Researcher: The target is Ac29, from Alphabaculovirus: MYTSHKKNLNIAQQLYDITQAKRQLTIKQTHYERLKRITKDARELQEIEQQLHQIRMDFLKYSTTMF

The starting minibinder is: SNKKVKKVFKIIASAIEELVKKNTKDSKTITKALKKAKDKLKPFPDDELAALVIQLLDDDIWFLETSPDDPELILQLVKNLAKTLNAIIKAASD

Co-folded model of the target and the binder:
Amino acid sequence: MYTSHKKNLNIAQQLYDITQAKRQLTIKQTHYERLKRITKDARELQEIEQQLHQIRMDFLKYSTTMF
Amino acid sequence: SNKKVKKVFKIIASAIEELVKKNTKDSKTITKALKKAKDKLKPFPDDELAALVIQLLDDDIWFLETSPDDPELILQLVKNLAKTLNAIIKAASD
Repeated sequence: MYTSHKKNLNIAQQLYDITQAKRQLTIKQTHYERLKRITKDARELQEIEQQLHQIRMDFLKYSTTMF
Repeated sequence: SNKKVKKVFKIIASAIEELVKKNTKDSKTITKALKKAKDKLKPFPDDELAALVIQLLDDDIWFLETSPDDPELILQLVKNLAKTLNAIIKAASD
């Protein structure tokens, strides 16, 4: 088990990790929004919407995951 | 530890908690509040926590501007932000 110094009190590292994860999700969301605009096939659109939904759920989860 | 930054975190947290208390689900209202919170932190460019909170606010603003206007998602985002700000204040107070 790795124990970082003050992992339960290292708020700056926790914030950094949260913001990095959230930023990756905003990039991913932008990618799928672009795909959605050019996609006409109904099955592919449904898959894109499922990905966008999961991205939004993950984004909300990261606000509380590290605390 | 910067006492002015800690006071600003408390002011921001109170403003965000008021949005939760009022059950605010209007994306434009919340975005305006987050931009205001960001402006309050700009005077502290050398404070690491302030810089990270600004980044957090920027990411939440981006999410609000690019996601469907879903009231329950919006309220959950604001609740999560309030919780995060309170954790920061608690950690900074120690």

Modeller: Every structure and every change in binding described here is predicted, not measured.

Researcher: Is the effect of the binder replacements p.Gln55Glu and p.Asp60His on affinity positive, negative, or null?

Modeller: Negative, by prediction. In binder helix 3, Glu55 gains a salt bridge to target Arg23, while His60 trades aspartate's salt bridge to target Lys22 for a hydrogen bond and packing. Some packing elsewhere also disappears, so the new charge pair apparently fails to cover the losses. The starting design remains the running best.

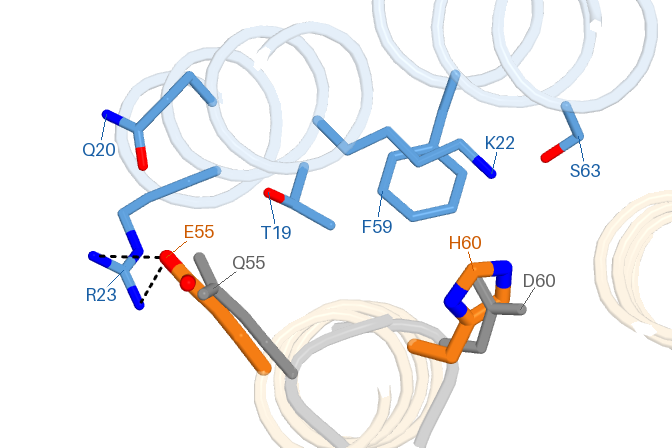
p.Gln55Glu and p.Asp60His near target Lys22 and Arg23, with old side chains gray, new ones orange and target residues blue. The close-ups each come from a single predicted structure, whose polar contacts are dashed; the description keeps to bonds found in a majority of the models.

Researcher: If p.Asp60Tyr and p.Thr84Ser were the only differences from the running best, would binding remain the same?

Modeller: No, it is predicted to decrease. Tyr60 hydrogen-bonds to target Lys22 and Ser63 but offers no charge to pair with the lysine. In helix 4, Ser84 keeps threonine's bond to the backbone of target Ser63 but stops touching target Phe67. Either loss could matter.

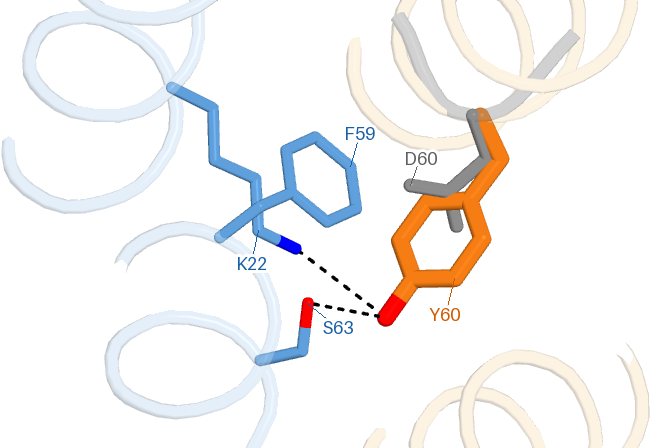
p.Asp60Tyr with target Lys22, Phe59 and Ser63.

Researcher: Tell me plainly whether combining p.Glu48Met, p.Leu52Arg, p.Phe63Arg and p.Ala91Val helps or harms binding.

Modeller: It harms predicted binding greatly, and the variant cannot be placed reliably on the target. In the running best, Leu52 lies against target Ala12, Leu15 and Tyr16, and Phe63 against target Arg56 and Phe59. Arginine plausibly suits neither a greasy patch nor a positive neighbour, though no replacement is tested alone.

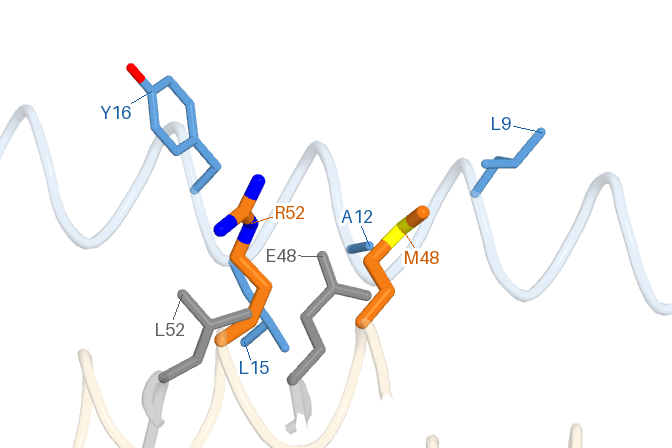
p.Leu52Arg and p.Glu48Met with target Ala12, Leu15 and Tyr16.

Researcher: Will p.Leu52Phe, p.Leu56Tyr, p.Leu77Met and p.Thr84Val let the binder engage the target more strongly?

Modeller: No, about as strongly in the model. Phe52 keeps leucine's partners, and Met77 retains target Leu60 but loses Phe59. Tyr56 leaves target Thr19 and Lys22 for Ile18 and Ser63, bonding to the serine's backbone as Val84 stops doing so. These exchanges may cancel, and a tie is not carried forward.

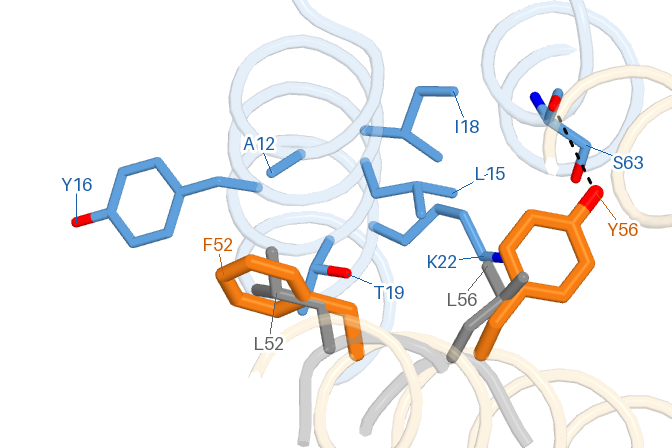
p.Leu52Phe and p.Leu56Tyr with target Leu15, Tyr16, Ile18 and Ser63.

Researcher: Is the effect of p.Leu52Phe with p.Asn80Thr positive, negative, or null?

Modeller: Negative for computed affinity. Phe52 again keeps the same partners. In helix 4, Asn80 bonds to the backbone of target Leu60 and rests against target Ser63 and Thr64, whereas threonine hardly reaches that surface. That makes position 80 the likelier cause.

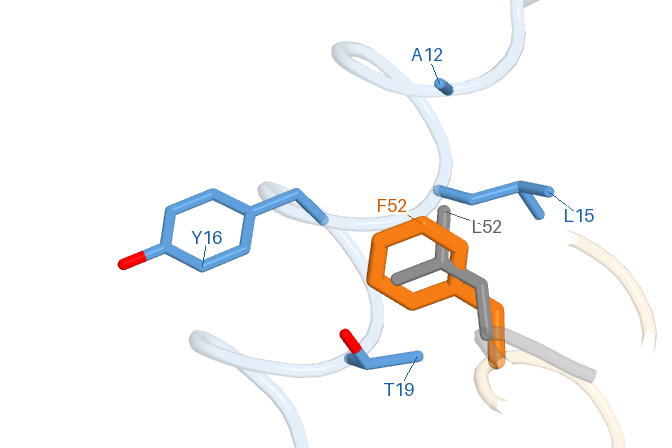
p.Leu52Phe with target Ala12, Leu15 and Tyr16.

Researcher: With only p.Pro68Tyr and p.Thr84Ile, would binding remain the same?

Modeller: Yes, it is expected to stay about level. Tyr68, in a binder loop, leans on target Arg56 as proline does. Ile84 swaps a hydrogen bond to target Ser63 for packing, and a few contacts elsewhere fade. The threonine hydroxyl seems dispensable.

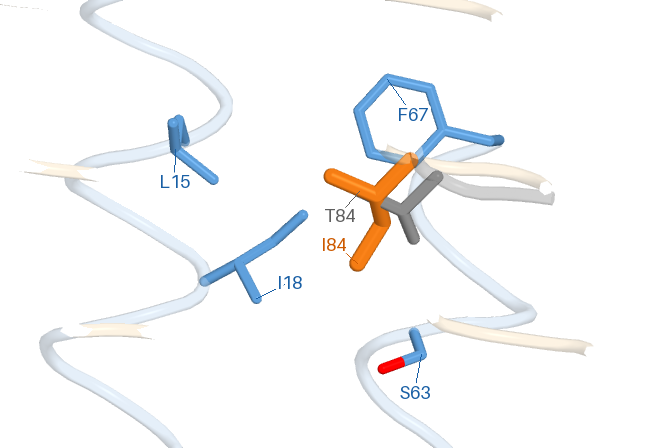
p.Thr84Ile with target Ser63 and Phe67.

Researcher: Plainly, do p.Leu56Arg and p.Asp60Asn help or harm?

Modeller: They harm predicted binding. Arg56 of the binder hydrogen-bonds to target Leu15 and Thr19, but brings positive charge near target Lys22 just as Asn60 removes the countercharge. Repulsion is a reasonable suspicion. Binder Asp59 also loses its salt bridge to target Arg23.

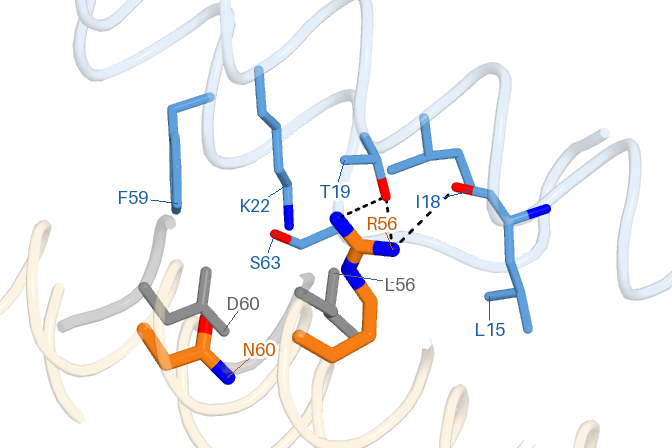
p.Leu56Arg and p.Asp60Asn with target Leu15, Thr19 and Lys22.

Researcher: Will p.Thr66Val and p.Leu77Val make the binder hold more strongly?

Modeller: No, about as strongly, by prediction. Val66 gives up threonine's hydrogen bonding to target Gln29, and the shorter Val77 largely withdraws from target Phe59 and Leu60. The contacts do not explain why this costs so little.

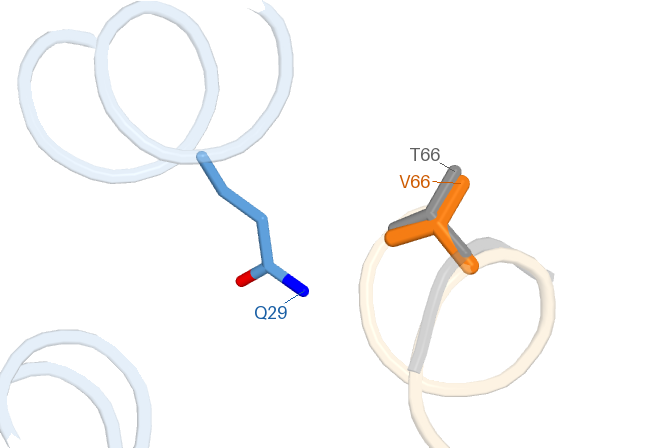
p.Thr66Val with target Gln29.

Researcher: Taken together, are p.Leu49Ala, p.Gln55Leu, p.Asp59Ile and p.Ala87Leu positive, negative, or null for affinity?

Modeller: Negative, as modelled. Ala49 loses leucine's packing against target Ile11 and Ala12. Ile59 exchanges the salt bridge to target Arg23 for broader packing, while Leu55 and Leu87 keep their predecessors' partners. Uncovering the hydrophobic patch may contribute, but the effects cannot be separated.

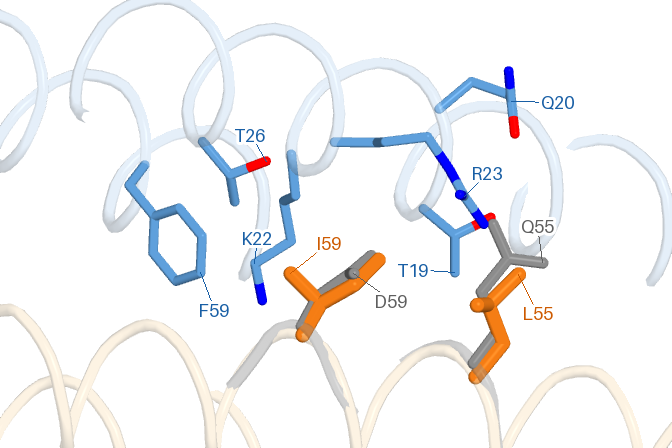
p.Asp59Ile and p.Gln55Leu with target Thr19, Lys22, Arg23 and Phe59.

Researcher: If p.Leu49Met, p.Thr66Leu, p.Ser67Glu and p.Ala91Phe were the only differences, would binding remain the same?

Modeller: Yes, predicted binding is roughly unchanged. Met49 shifts along the hydrophobic patch to target Ala12 and Leu15, and Phe91 meets target Ile11 as alanine does. Leu66 touches target Gln29 without hydrogen bonding, and Glu67 finds no lasting partner. The patch appears to accept different nonpolar shapes.

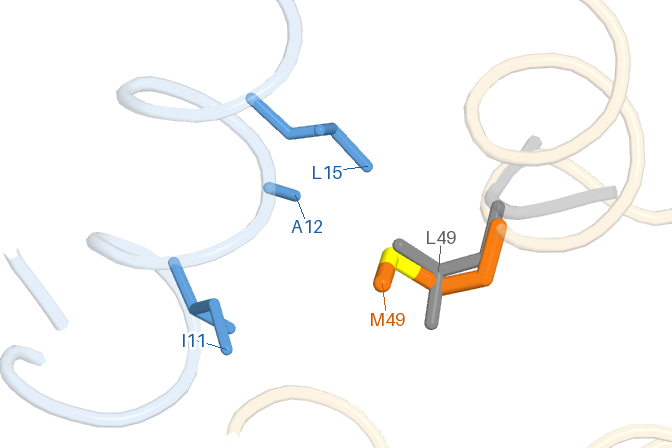
p.Leu49Met with target Ile11, Ala12 and Leu15.

Researcher: Tell me whether p.Leu56Phe with p.Asp60Val helps or harms.

Modeller: It harms computed binding severely, leaving no trustworthy arrangement to inspect. Both original residues contact target Lys22. Adding a bulky ring while removing the lysine's charge partner may disrupt the middle of the interface.

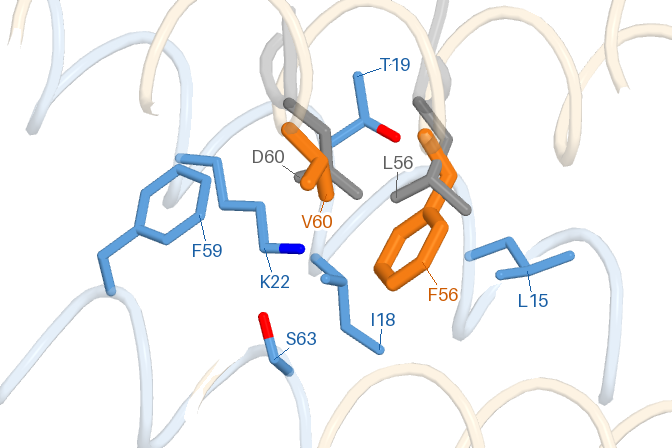
p.Leu56Phe and p.Asp60Val with target Thr19, Lys22 and Phe59.

Researcher: Will p.Glu48Pro and p.Asp59Asn let the binder engage more strongly?

Modeller: Yes, more strongly in the prediction, and this variant becomes the running best. Pro48 drops glutamate's contact with target Ala12. Asn59 gives up the salt bridge to target Arg23, instead bonding to the backbone of target Thr19 and nestling against target Lys22 and Phe59. A neutral amide may fit there better, although proline could also contribute.

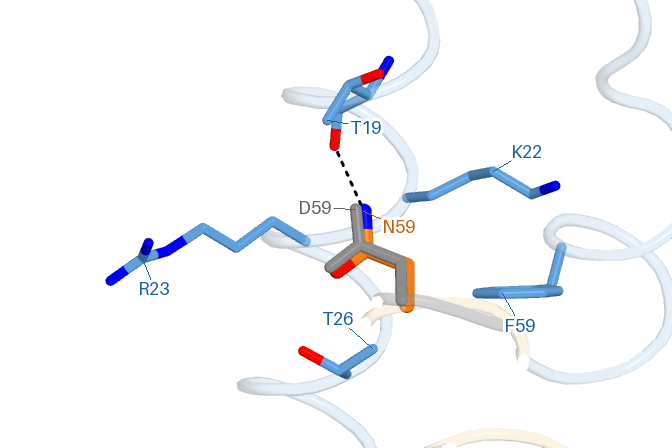
p.Asp59Asn with target Thr19, Lys22, Arg23 and Phe59.

Researcher: Is the effect of p.Gln55Tyr, p.Gln76Ile, p.Lys83Tyr and p.Thr84Leu positive, negative, or null?

Modeller: Strongly negative for predicted affinity. Tyr55 and Ile76 still meet target Thr19 and Leu60, respectively. Tyr83 reaches target Phe67, and Leu84 moves from target Thr64 to Ser63 and Phe67. Nothing in these contacts accounts for so large a drop.

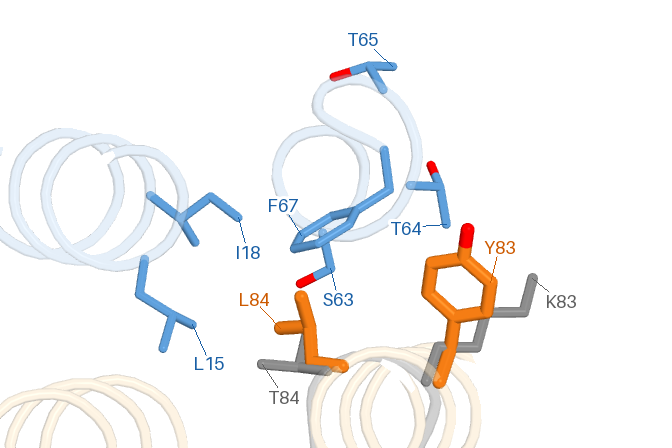
p.Thr84Leu and p.Lys83Tyr with target Ser63, Thr64 and Phe67.

Researcher: Would binding remain the same with p.Asn2Glu, p.Phe63Met, p.Leu77Phe and p.Ala92Met?

Modeller: No, it is predicted to increase, and all four join the running best. Met63 keeps target Arg56 and Phe59, leaves Leu60 and adds Thr26 and Gln29, bonding to the glutamine through its backbone. Phe77 extends leucine's packing to target Arg56. At previously idle positions, Glu2 in helix 1 hydrogen-bonds to target Asn8, and the Met92 backbone to target Lys7. Binder Trp62 also bonds to target Thr30. The wider coverage may explain the gain, even though binder Asp60 loses its salt bridge and now rests against target Phe59.

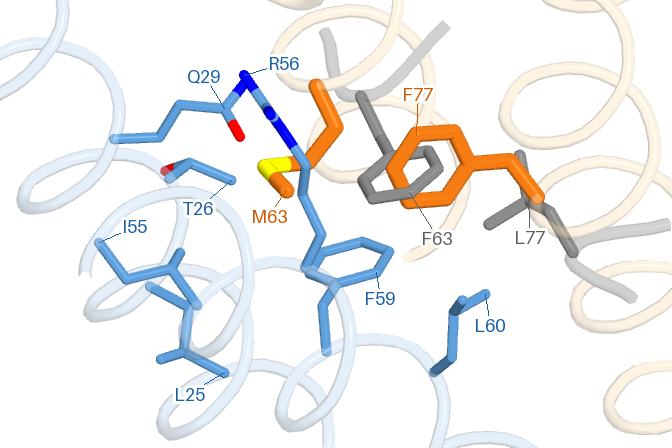
p.Phe63Met and p.Leu77Phe with target Thr26, Gln29, Arg56, Phe59 and Leu60.

Researcher: Do p.Asn23Gly and p.Ala51Gly help or harm binding?

Modeller: Neither, really, in the model, so they are not kept. Binder position 23 is in a loop and 51 in helix 3, and neither holds a stable contact with the target before or after, which fits the outcome.

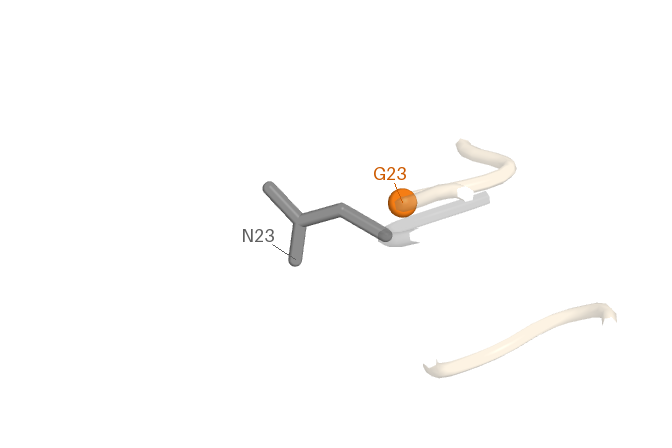
p.Asn23Gly, with no target residue near enough to draw.

Researcher: Will p.Met63Glu, p.Leu73Asp, p.Met92Tyr and p.Ser93Asp let the binder engage more strongly?

Modeller: No, far less strongly, by prediction. Glu63 forms a salt bridge with target Arg56 but loses target Thr26 and Gln29. Asp73 shifts from target Arg56 to Leu60, and neither Tyr92 nor Asp93 holds target Lys7. Binder Asp60 regains its salt bridge, so added charge pairs seem a poor substitute for the lost packing and hydrogen bonds.

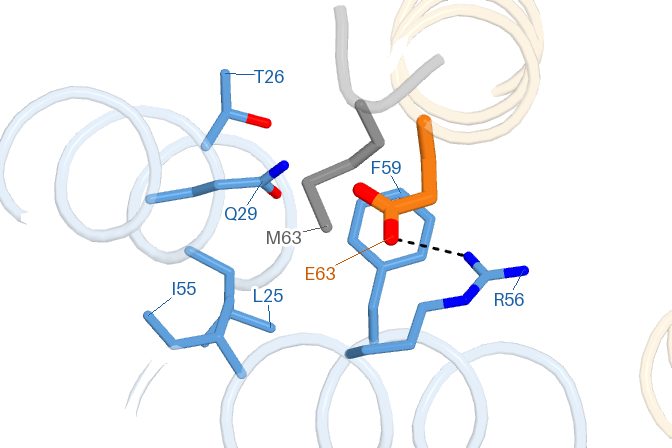
p.Met63Glu with target Thr26, Gln29, Arg56 and Phe59.

Researcher: Are p.Asp60Phe, p.Thr66Lys, p.Phe77Gln and p.Met92Tyr together positive, negative, or null?

Modeller: Very negative for computed affinity, with no dependable bound structure. In the running best, Asp60 and Phe77 both touch target Phe59, Thr66 bonds to target Gln29, and Met92 to target Lys7. Crowding at 60 or lost aromatic packing at 77 are possible causes.

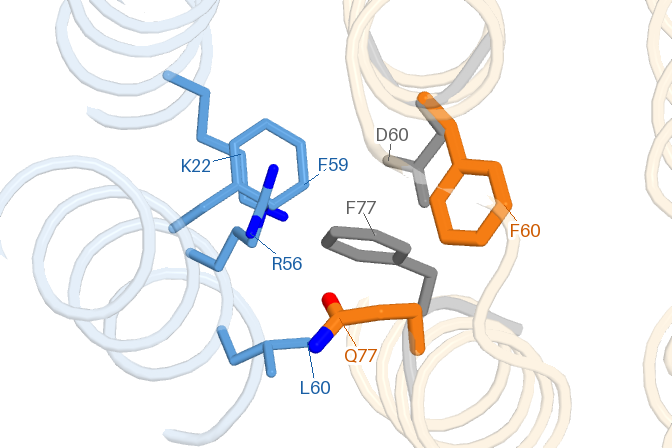
p.Phe77Gln and p.Asp60Phe overlaid on the earlier design's pose, with target Lys22, Arg56, Phe59 and Leu60.

Researcher: If only p.Met63Gln and p.Ser67Tyr differed, would binding remain the same?

Modeller: No, it is expected to fall sharply. Gln63 bonds to target Gln29 and touches Phe59, but lacks methionine's packing against target Thr26 and Arg56. Tyr67 moves serine's hydrogen bond from target Gln29 to Glu33. As with glutamate, a polar residue at 63 may fit poorly, though tyrosine could share the blame.

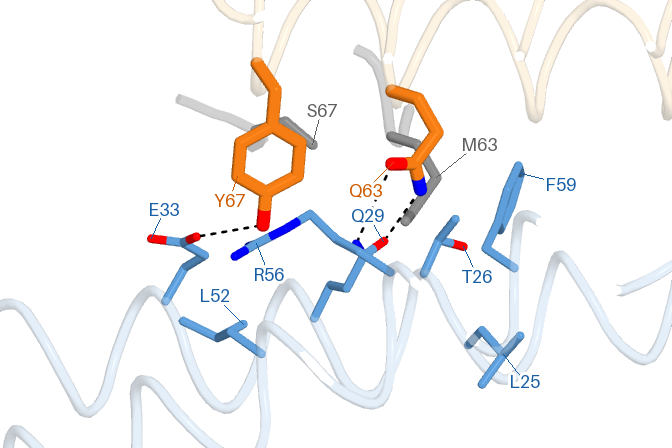
p.Met63Gln and p.Ser67Tyr with target Gln29, Glu33, Arg56 and Phe59.

Researcher: Tell me plainly whether p.Asp60Met, p.Thr66His, p.Ala87Phe and p.Met92Thr help or harm.

Modeller: They harm predicted binding greatly. Met60 still touches target Phe59, but His66 loses the side-chain bond to target Gln29, Phe87 leaves target Phe67 for Ile11, Gln14 and Thr64, and Thr92 releases target Lys7. Binder Trp62 and Met63 also lose hydrogen bonds, suggesting a widespread disturbance.

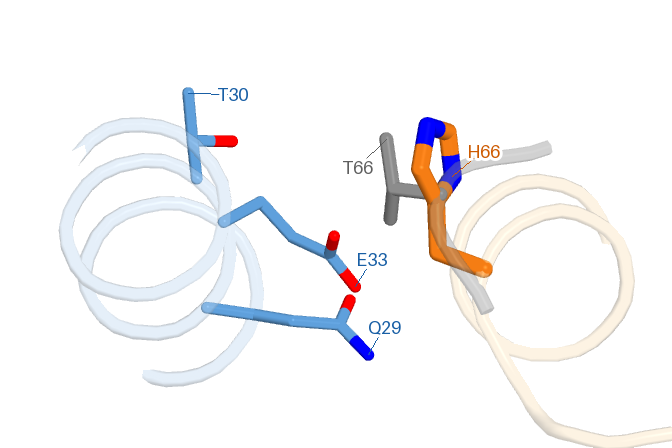
p.Thr66His with target Gln29, Thr30 and Glu33.

Researcher: Which design is best overall?

Modeller: The one carrying p.Glu48Pro and p.Asp59Asn plus p.Asn2Glu, p.Phe63Met, p.Leu77Phe and p.Ala92Met. It is predicted to bind far better than the start, with a confidently modelled interface: SEKKVKKVFKIIASAIEELVKKNTKDSKTITKALKKAKDKLKPFPDDPLAALVIQLLDNDIWMLETSPDDPELILQFVKNLAKTLNAIIKAMSD

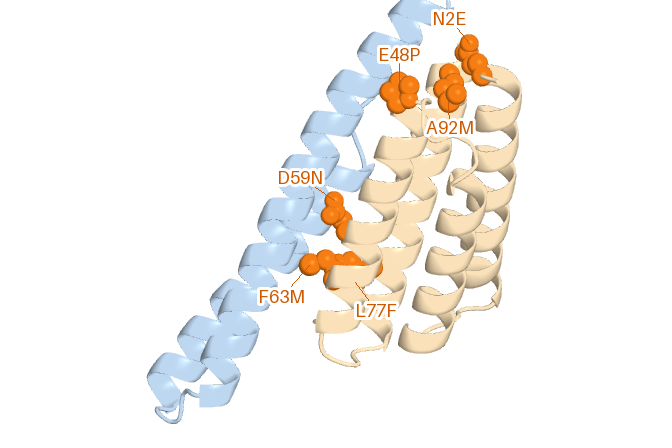
The whole final complex, target pale blue and binder pale orange, with side chains that differ from the start as orange spheres.

Researcher: What does this target want from a binder?

Modeller: The predictions favor a long, largely nonpolar face on binder helices 3 and 4. Leu49, Leu52, Ala87, Ile88 and Ala91 cover the region around target Ile11, Leu15 and Phe67, and Leu56 covers target Thr19. Flexible Met63 and aromatic Phe77 meet target Arg56 and Phe59.

They also favor neutral hydrogen-bonding side chains within that face: Asn59 and Asn80 for the target backbone, Trp62 for target Thr30, and Thr66 and Ser67 for target Gln29, though position 66 tolerates valine or leucine in the starting design. Glu2 and the Met92 backbone add bonds to target Asn8 and Lys7.

Binder Asp60 is worth keeping, since every variant replacing it fares worse, even once its salt bridge is gone. The predictions disfavor variants with arginine at binder positions 52 or 56, charged or polar residues at 63, or shorter side chains at 49 or 80. Because the replacements always come in groups, each of these preferences remains an inference.